# Designing an antibody Fv against Rpo8

The target is DNA-directed RNA polymerase subunit Rpo8 from Sulfolobaceae.

Target sequence: MLSKNSYEYQELCRITSIEQGAIRGIDVIKLDCGKIKIDVDMISQINVFTANQQVKFIISKNKPEFTNNDFCAHGYVVTEKHQESYVTIISLFGPLIRIVSDESFCNKYNISIMDHVYVCIIKT

Starting Fv, numbered sequentially along each chain: VH: EVQLVQSGAEVKKPGESLKISCKGSGYTFKLYFIGWVRQMPGEGLEWLGIIFPLNSASKYSPSFQGQVTISVDKSINTAYLHWSSLKASDTAMYFCARLGLILEGKLEFEGVGDPWGQGTLVTVSS VL: EIQMTQSPSTLSASVGDRVTITCRASQSIDYFLAWYQQKPGKAPKLLIYKGYNLQSGVPSRFSASGSGTEFTLTISGLQPDDFATYYCQQTLLMIEAFGQGTKVEIK

Backbone model:
Amino acid sequence: MLSKNSYEYQELCRITSIEQGAIRGIDVIKLDCGKIKIDVDMISQINVFTANQQVKFIISKNKPEFTNNDFCAHGYVVTEKHQESYVTIISLFGPLIRIVSDESFCNKYNISIMDHVYVCIIKT
Amino acid sequence: EVQLVQSGAEVKKPGESLKISCKGSGYTFKLYFIGWVRQMPGEGLEWLGIIFPLNSASKYSPSFQGQVTISVDKSINTAYLHWSSLKASDTAMYFCARLGLILEGKLEFEGVGDPWGQGTLVTVSS
Amino acid sequence: EIQMTQSPSTLSASVGDRVTITCRASQSIDYFLAWYQQKPGKAPKLLIYKGYNLQSGVPSRFSASGSGTEFTLTISGLQPDDFATYYCQQTLLMIEAFGQGTKVEIK
């Protein structure tokens, strides 16, 4: 485990599917993290993940350690909206991370709109 | 072709309001940050702030917080820089830039300005 | 706050010269550094991203190196089109420092 106690969010998740996204050349990796569901835009050409794979998903204000077998990027938390569920969006300067949760993700994990964060998918 | 086209030069007096524009084309405008950069005469480049057009989330450089307003109309792929009351010290060249870089064969997620708008010269004098 | 310090602020050079511009960060920024060229009255043009990668369409006489806190931009065989001002920018965090600029003037 590469965790340091400074990570805002980390969860063991399962990749349930990798689906074609709305933009040619970008796939959507769908993560089941229990009560939280996460969609990750991924450029098809650099994807190192497969369906049914177990991974660690990390959001951190500090840069996590990772290897070239992992995916890490950085960006900004740009919105959280509540309709039926809370949907939190992180922009990776184009590609998006969508987080669907029963309760405010930002409040629970002490993340604010327009915080700079690192987002990593670590192979286990 | 990805382009940012800015509104034309402005000559204004102190106390007047002004809104200059930056229109993006050739890409999915709402999914990339737009940043604004000021260049005072004979000086270097300095960030004013950034905006995410999808939801208008923004962040200002601390020295410019409250000085200008950055906004967007994503329905027409346009970002704006707005002064409610111009000062002579607002005289400068203003650039917009798209932030982010995606390269053939590799994805690079970083906050690099590419492309830039052509610039809008704002002159504020009595 | 990450501060970027460029040197020199001005240099005079002749066509054919090799010039080197240095950019120093106040703390490590890994490879997250870009270089821009700007000519008077024009927008900055991206030359180098992520420390050493040449942007498409940029002549091979431009090169860059460095990581962490020390970065260099080199022009080998200066051409008339290269007389301009050059800026570094850390790209780890947005809306923080550009370098102050280096003006490359004709000798």
């Amino acid at each position: 485990m590469l965790s340091k106690n400074s990570y805002e969010y980390q969860e063991l998740c399962r990749i349930t599917s990798i689906e074609q996204g709305a933009i040619r050349g970008i796939d959507v990796i769908k993560l089941d993290c229990g009560k939280i569901k996460i969609d990750v835009d991924m450029i098809s050409q650099i994807n190192v993940f497969t369906a049914n794979q177990q991974v660690k998903f990390i959001i951190s204000k500090n840069k996590p350690e990772f290897t070239n077998n992992d995916f890490c990027a950085h960006g900004y938390v740009v919105t959280e909206k509540h309709q039926e569920s809370y949907v939190t969006i992180i922009s990776l300067f184009g590609p998006l991370i969508r987080i669907v949760s029963d309760e405010s993700f930002c409040n629970k994990y002490n993340i604010s709109i327009m915080d700079h964060v690192y987002v990593c998918i670590i192979k286990t | 072709e990805v382009q940012l086209v800015q509104s034309g030069a402005e000559v204004k007096k102190p106390g007047e309001s002004l809104k200059i524009s930056c229109k993006g084309s050739g890409y999915t405008f709402k999914l990339y940050f737009i940043g604004w950069v000021r260049q005072m005469p004979g000086e270097g480049l300095e960030w004013l702030g950034i905006i995410f057009p999808l939801n208008s989330a923004s962040k200002y450089s601390p020295s410019f917080q409250g000085q200008v307003t950055i906004s967007v109309d994503k329905s027409i792929n346009t970002a704006y820089l707005h002064w409610s009351s111009l000062k002579a010290s607002d005289t400068a060249m203003y650039f917009c830039a798209r932030l982010g870089l995606i390269l053939e064969g590799k994805l690079e997620f970083e906050g690099v300005g590419d492309p830039w708008g052509q610039g809008t010269l704002v002159t504020v004098s009595s | 706050e990450i501060q970027m310090t460029q040197s020199p602020s001005t240099l005079s050079a002749s066509v054919g010269d090799r010039v080197t511009i240095t950019c120093r960060a106040s703390q490590s920024i890994d490879y997250f550094l870009a270089w821009y060229q700007q000519k008077p009255g024009k927008a900055p043009k991206l030359l180098i991203y992520k420390g050493y990668n040449l942007q498409s369409g940029v002549p091979s006489r431009f090169s860059a190196s460095g990581s962490g806190t020390e970065f260099t931009l080199t022009i080998s065989g200066l051409q008339p089109d290269d007389f301009a001002t050059y800026y570094c920018q850390q790209t780890l965090l947005m809306i923080e420092a550009f370098g102050q600029g280096t003006k490359v003037e004709i000798k």

All structures and shifts in binding described here are computed predictions, unconfirmed by experiment.

## CDR-L3

The first candidate carries VL M94L. VL Met94 packs against the target's Tyr76 and Phe93, and its backbone hydrogen-bonds to Tyr76. (Residues without a VH or VL label belong to the target.) Predicted binding is improved, and the change is kept. Leucine makes the same contacts, so the gain may come from presenting a less flexible hydrophobic side chain to these rings.

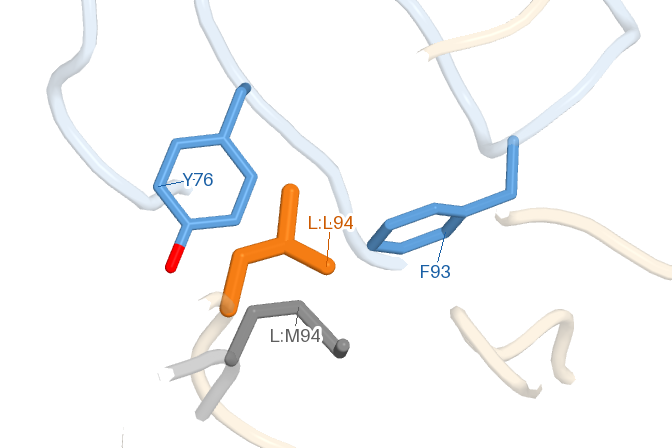
VL M94L beside Tyr76 and Phe93, with the old side chain gray, the new one orange and target residues blue. The close-ups each come from a single predicted structure, whose polar contacts are dashed; some don't hold up in repeat predictions, and the text doesn't count them.

Next comes VL L92F, replacing a leucine that rests on His116 and hydrogen-bonds to it through the backbone. This candidate ranks far worse and is dropped. The complex cannot be modelled with confidence, so the cause is uncertain, though a rigid ring may fit poorly here.

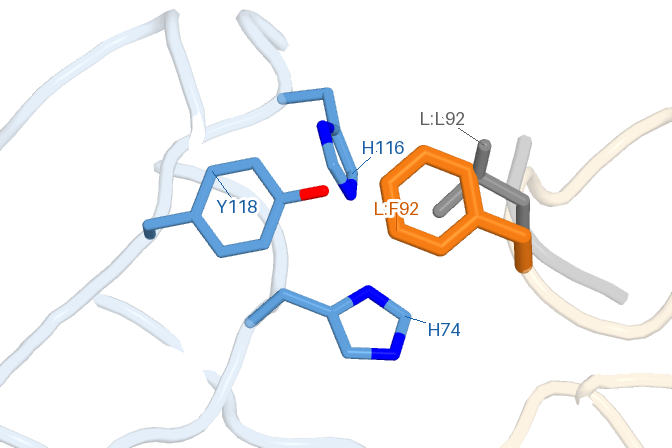
VL L92F with His74, His116 and Tyr118.

## Around Phe93, Met114 and His116

VH G100L and VH G111T together replace CDR-H3 glycines that only graze Phe93. Predicted binding is reduced, and neither is kept. VH Thr111 now packs on Phe93, but contacts shift elsewhere, and VH Phe109 loses Ile43 and Leu92. The added side chains may reshape the loop, although their effects cannot be separated.

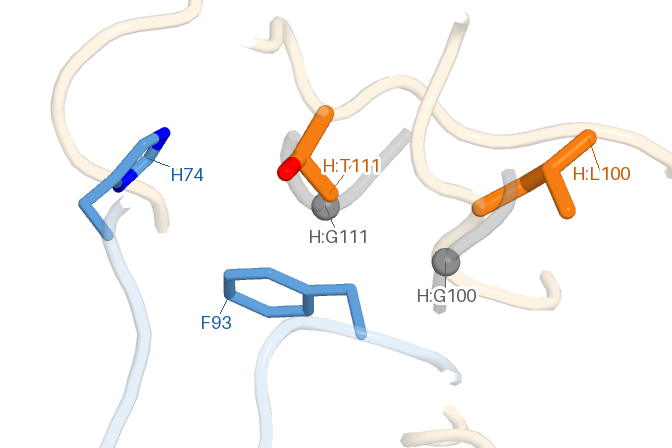
VH G100L and VH G111T near His74 and Phe93.

In CDR-H2, VH A57L enlarges an alanine that lies against Met114. The candidate ranks better and becomes the best design so far. Leucine reaches Val78 and Ile113 as well as Met114, and VH Lys59 also settles against Met114. The longer side chain probably covers hydrophobic surface that alanine leaves exposed.

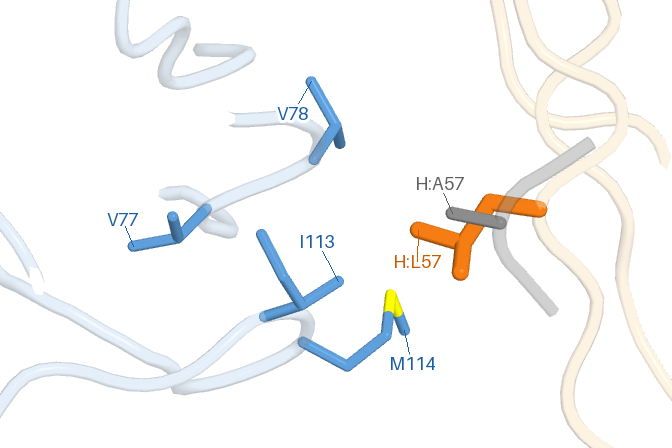
VH A57L among Val77, Val78, Ile113 and Met114.

VL L92S puts a small polar residue in place of the leucine on His116. Predicted binding is sharply reduced, so leucine stays. Again no reliable binding arrangement emerges. Serine may be too short to support this part of the interface.

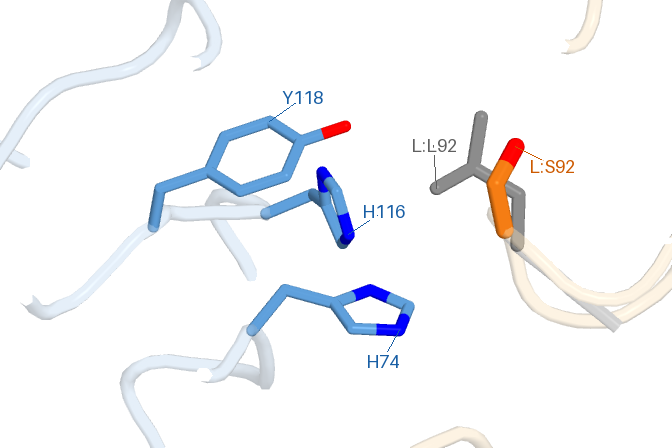
VL L92S with His74, His116 and Tyr118.

The next candidate combines VH F33Q and VH E110M. VH Phe33, in CDR-H1, covers Tyr76, Val78 and Met114, while VH Glu110, in CDR-H3, only brushes His74 and Phe93. The pair ranks far worse and is discarded. The Fv's placement becomes uncertain. Losing a ring from a hydrophobic patch is a plausible cause, but losing the glutamate could matter as much.

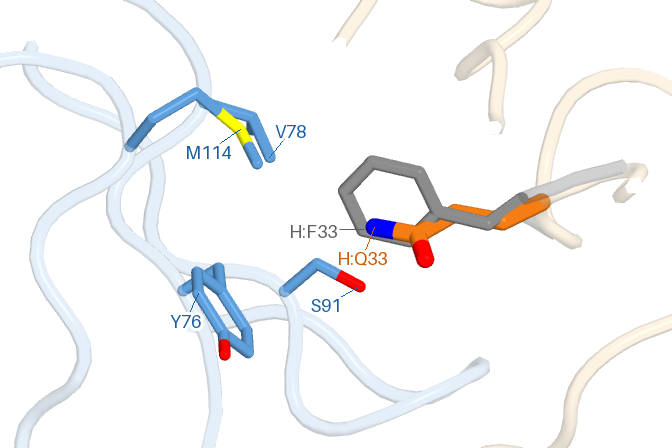
VH F33Q near Tyr76, Val78, Ser91 and Met114, with the variant laid onto the earlier design's pose.

VH G100Y alone introduces a large ring at a glycine on the margin of Phe93. It is expected to hurt considerably, and glycine is retained. Tyrosine still scarcely meets Phe93. VH Leu101 and VH Leu103 gain contacts, while VH Phe109 loses Pro95. Together with the earlier leucine candidate, this suggests that the loop needs glycine's small size or backbone freedom here.

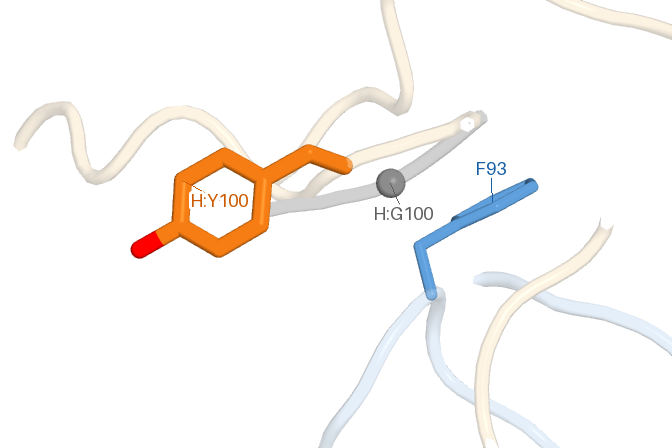
VH G100Y next to Phe93.

## CDR-L1

VL D30G removes an aspartate that forms a salt bridge with Lys63. Predicted binding is reduced, and the aspartate stays. Glycine makes no lasting contact with the target, and VH Lys59 also leaves Met114. The missing charge pair is the simplest explanation.

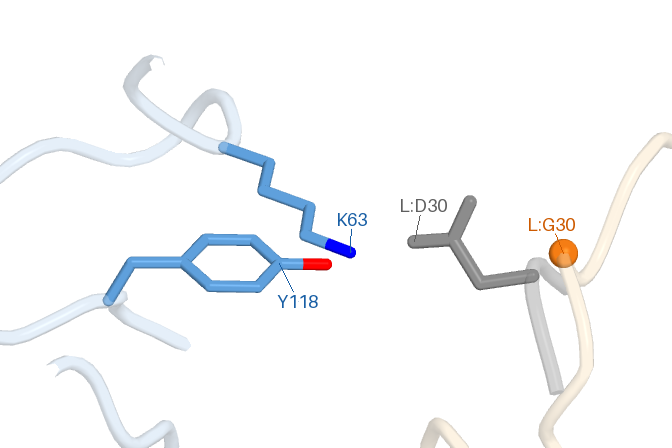
VL D30G with Lys63 and Tyr118.

Nearby, VL F32I exchanges the ring that packs on His74 for a branched aliphatic side chain. This ranks worse and is set aside. Isoleucine hardly reaches His74, which suggests that hydrophobicity is insufficient without phenylalanine's length and flat face.

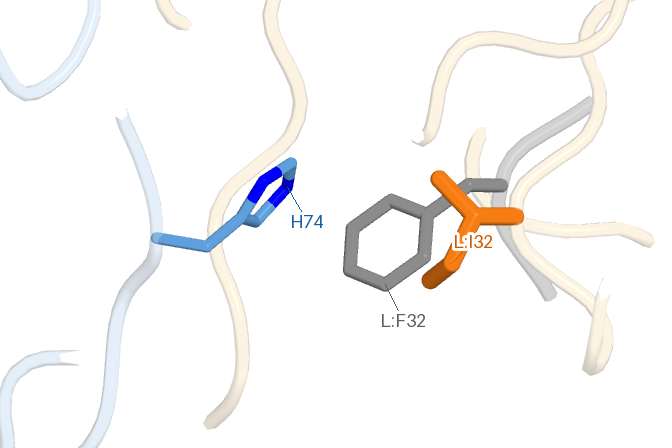
VL F32I beside His74.

## CDR-H3 and CDR-H2

VH E110Y changes only the glutamate at the fringe of His74 and Phe93. Predicted binding is greatly reduced, so the change is rejected. Tyrosine touches those residues just as lightly, and the contacts do not explain the result. Glutamate may contribute through its charge or its influence on loop shape.

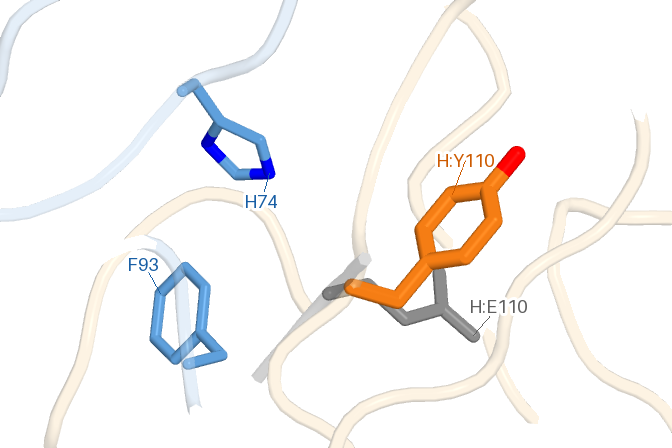
VH E110Y near His74 and Phe93.

VH F52V shortens the CDR-H2 residue that lies across Val78 and Ser91. The candidate ranks far worse, and phenylalanine remains. Valine touches Val78 and Met114, VH Phe33 trades Met114 for Ser91 and Phe93, and VH Leu57 loses Val78 and Ile113. The ring therefore seems to position its neighbors as well as cover the target.

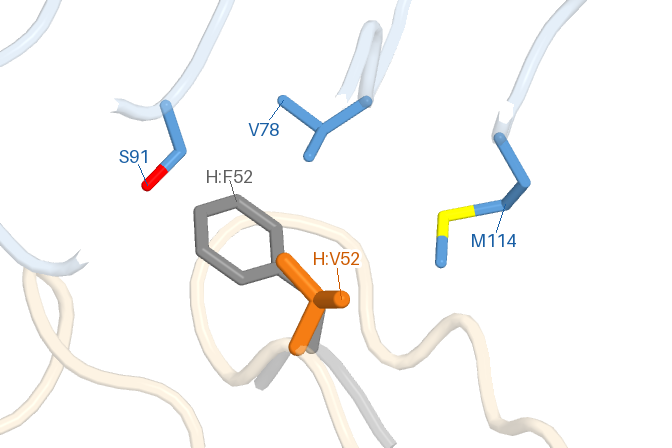
VH F52V with Val78, Ser91 and Met114.

VH F109W comes paired with VH E110L. VH Phe109 sits among Ile43, Phe71, Ala73 and Pro95, while VH Glu110 skims His74 and Phe93. Together the changes are expected to hurt badly, and both are dropped. Tryptophan loses Ala73 but adds Ile46, Leu92 and a backbone hydrogen bond to His74, while leucine remains peripheral. Every candidate lacking VH Glu110 has fared poorly, so tryptophan cannot be singled out for blame.

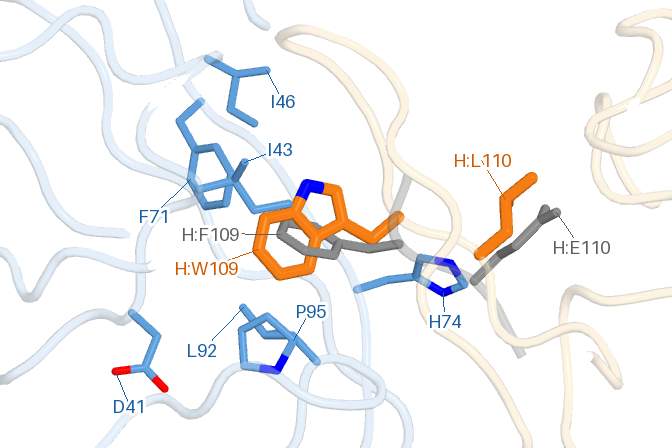
VH F109W and VH E110L with Asp41, Ile43, Ile46, Phe71, His74, Leu92 and Pro95.

## Around His116, Val78 and Phe93

VL L92Q replaces the leucine against His116 with a polar side chain of similar size. Predicted binding is essentially unchanged, and the best design so far keeps leucine. Glutamine preserves the backbone hydrogen bond to His116 and adds a hydrogen bond to Tyr118, which may offset the lost packing.

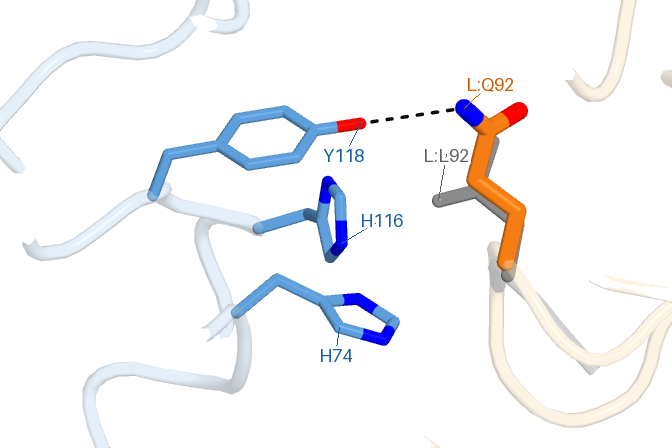
VL L92Q with His74, His116 and Tyr118.

Another candidate joins VH F33W and VH L107S. VH Phe33 contacts Tyr76, Val78 and Met114, whereas VH Leu107, in CDR-H3, only grazes Ile46. Predicted binding is improved, and both changes go forward. Tryptophan packs on Val78 and Met114 but no longer on Tyr76, and serine stays at the edge of Ile46. A broader ring may cover the patch better, or serine may suit a position with little to pack against. Neither is tested alone.

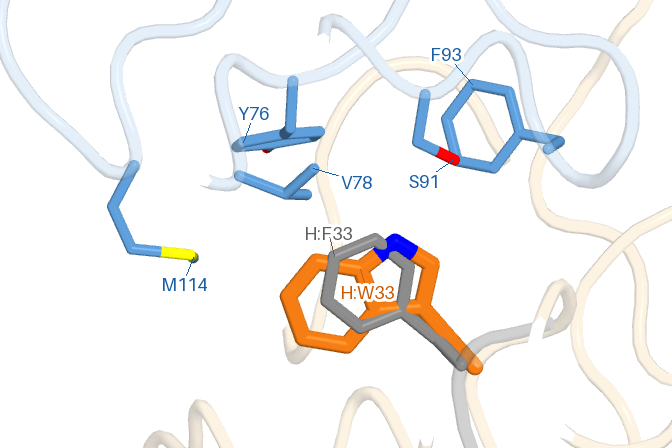
VH F33W among Tyr76, Val78, Ser91, Phe93 and Met114.

VH L101A trims a CDR-H3 leucine that has no persistent target contact. This ranks better and is adopted. Alanine packs on Phe93, and the two backbones form a hydrogen bond. VH Leu103 gains Ile43 and Pro95, while VH Ile102 releases Pro95. Removing bulk apparently lets the loop settle closer to the target.

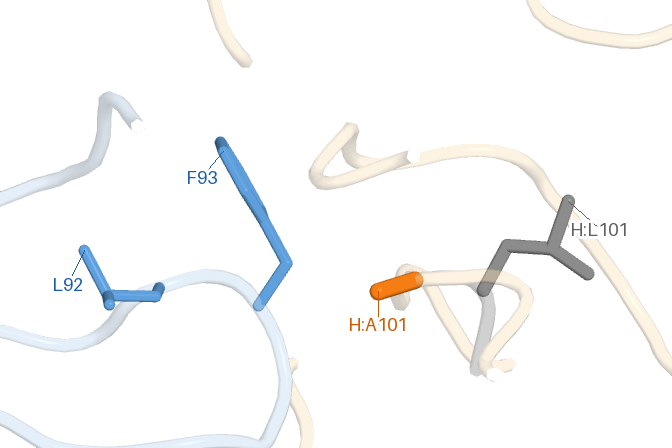
VH L101A beside Leu92 and Phe93.

VL L92H places an imidazole ring where leucine packs on and hydrogen-bonds to His116. Predicted binding is strongly reduced, so leucine is retained. Histidine still touches His116, but the backbone hydrogen bond disappears, as does the salt bridge from VL Asp30 to Lys63. Across all its variants, this position seems to prefer a medium-sized side chain without a ring.

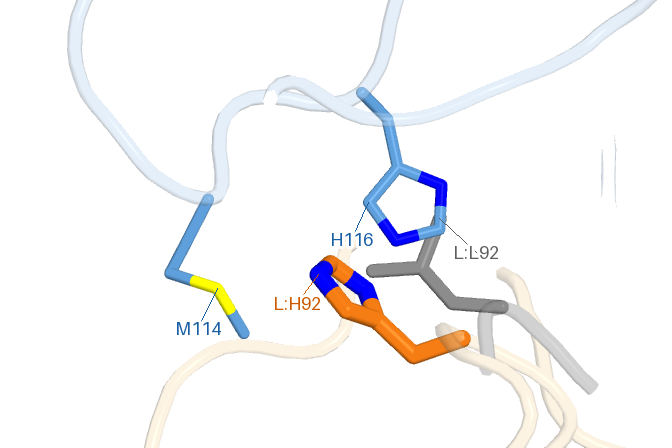
VL L92H near Met114 and His116, with the old binder laid onto the new pose.

## The whole interface

The best design overall carries VL M94L and VH F33W, A57L, L101A and L107S. It ranks far better than the starting Fv, and its interface is modelled with confidence.

Final sequence: VH: EVQLVQSGAEVKKPGESLKISCKGSGYTFKLYWIGWVRQMPGEGLEWLGIIFPLNSLSKYSPSFQGQVTISVDKSINTAYLHWSSLKASDTAMYFCARLGAILEGKSEFEGVGDPWGQGTLVTVSS VL: EIQMTQSPSTLSASVGDRVTITCRASQSIDYFLAWYQQKPGKAPKLLIYKGYNLQSGVPSRFSASGSGTEFTLTISGLQPDDFATYYCQQTLLLIEAFGQGTKVEIK

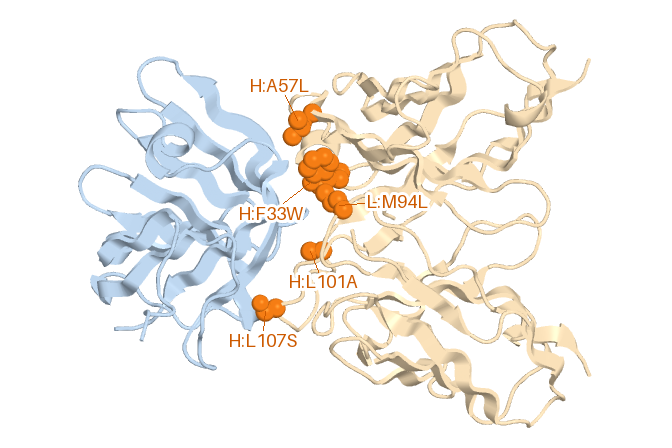
The final complex, with the target pale blue, the binder pale orange and side chains that differ from the start shown as orange spheres.

The predictions favor generous hydrophobic coverage of the patch formed by Val78, Ile113 and Met114, with aromatic rings at VH 33 and 52 and leucine at VH 57. Phe93 is best approached with alanine at VH 101 and leucine at VL 94, which also meets Tyr76. In the final model, VH Phe109 and VH Leu103 cover the hydrophobic surface around Ile43 and Pro95, though neither is varied alone.

On the light-chain side, the predictions favor an acidic residue at VL 30 for Lys63, a ring at VL 32 for His74, and leucine or glutamine at VL 92 for His116. They argue against rings or serine at VL 92, shrinking VH Phe52, adding bulk at VH Gly100 and putting hydrophobic residues in place of VH Glu110. Those last two positions hardly touch the target, yet the predictions favor leaving both as they are.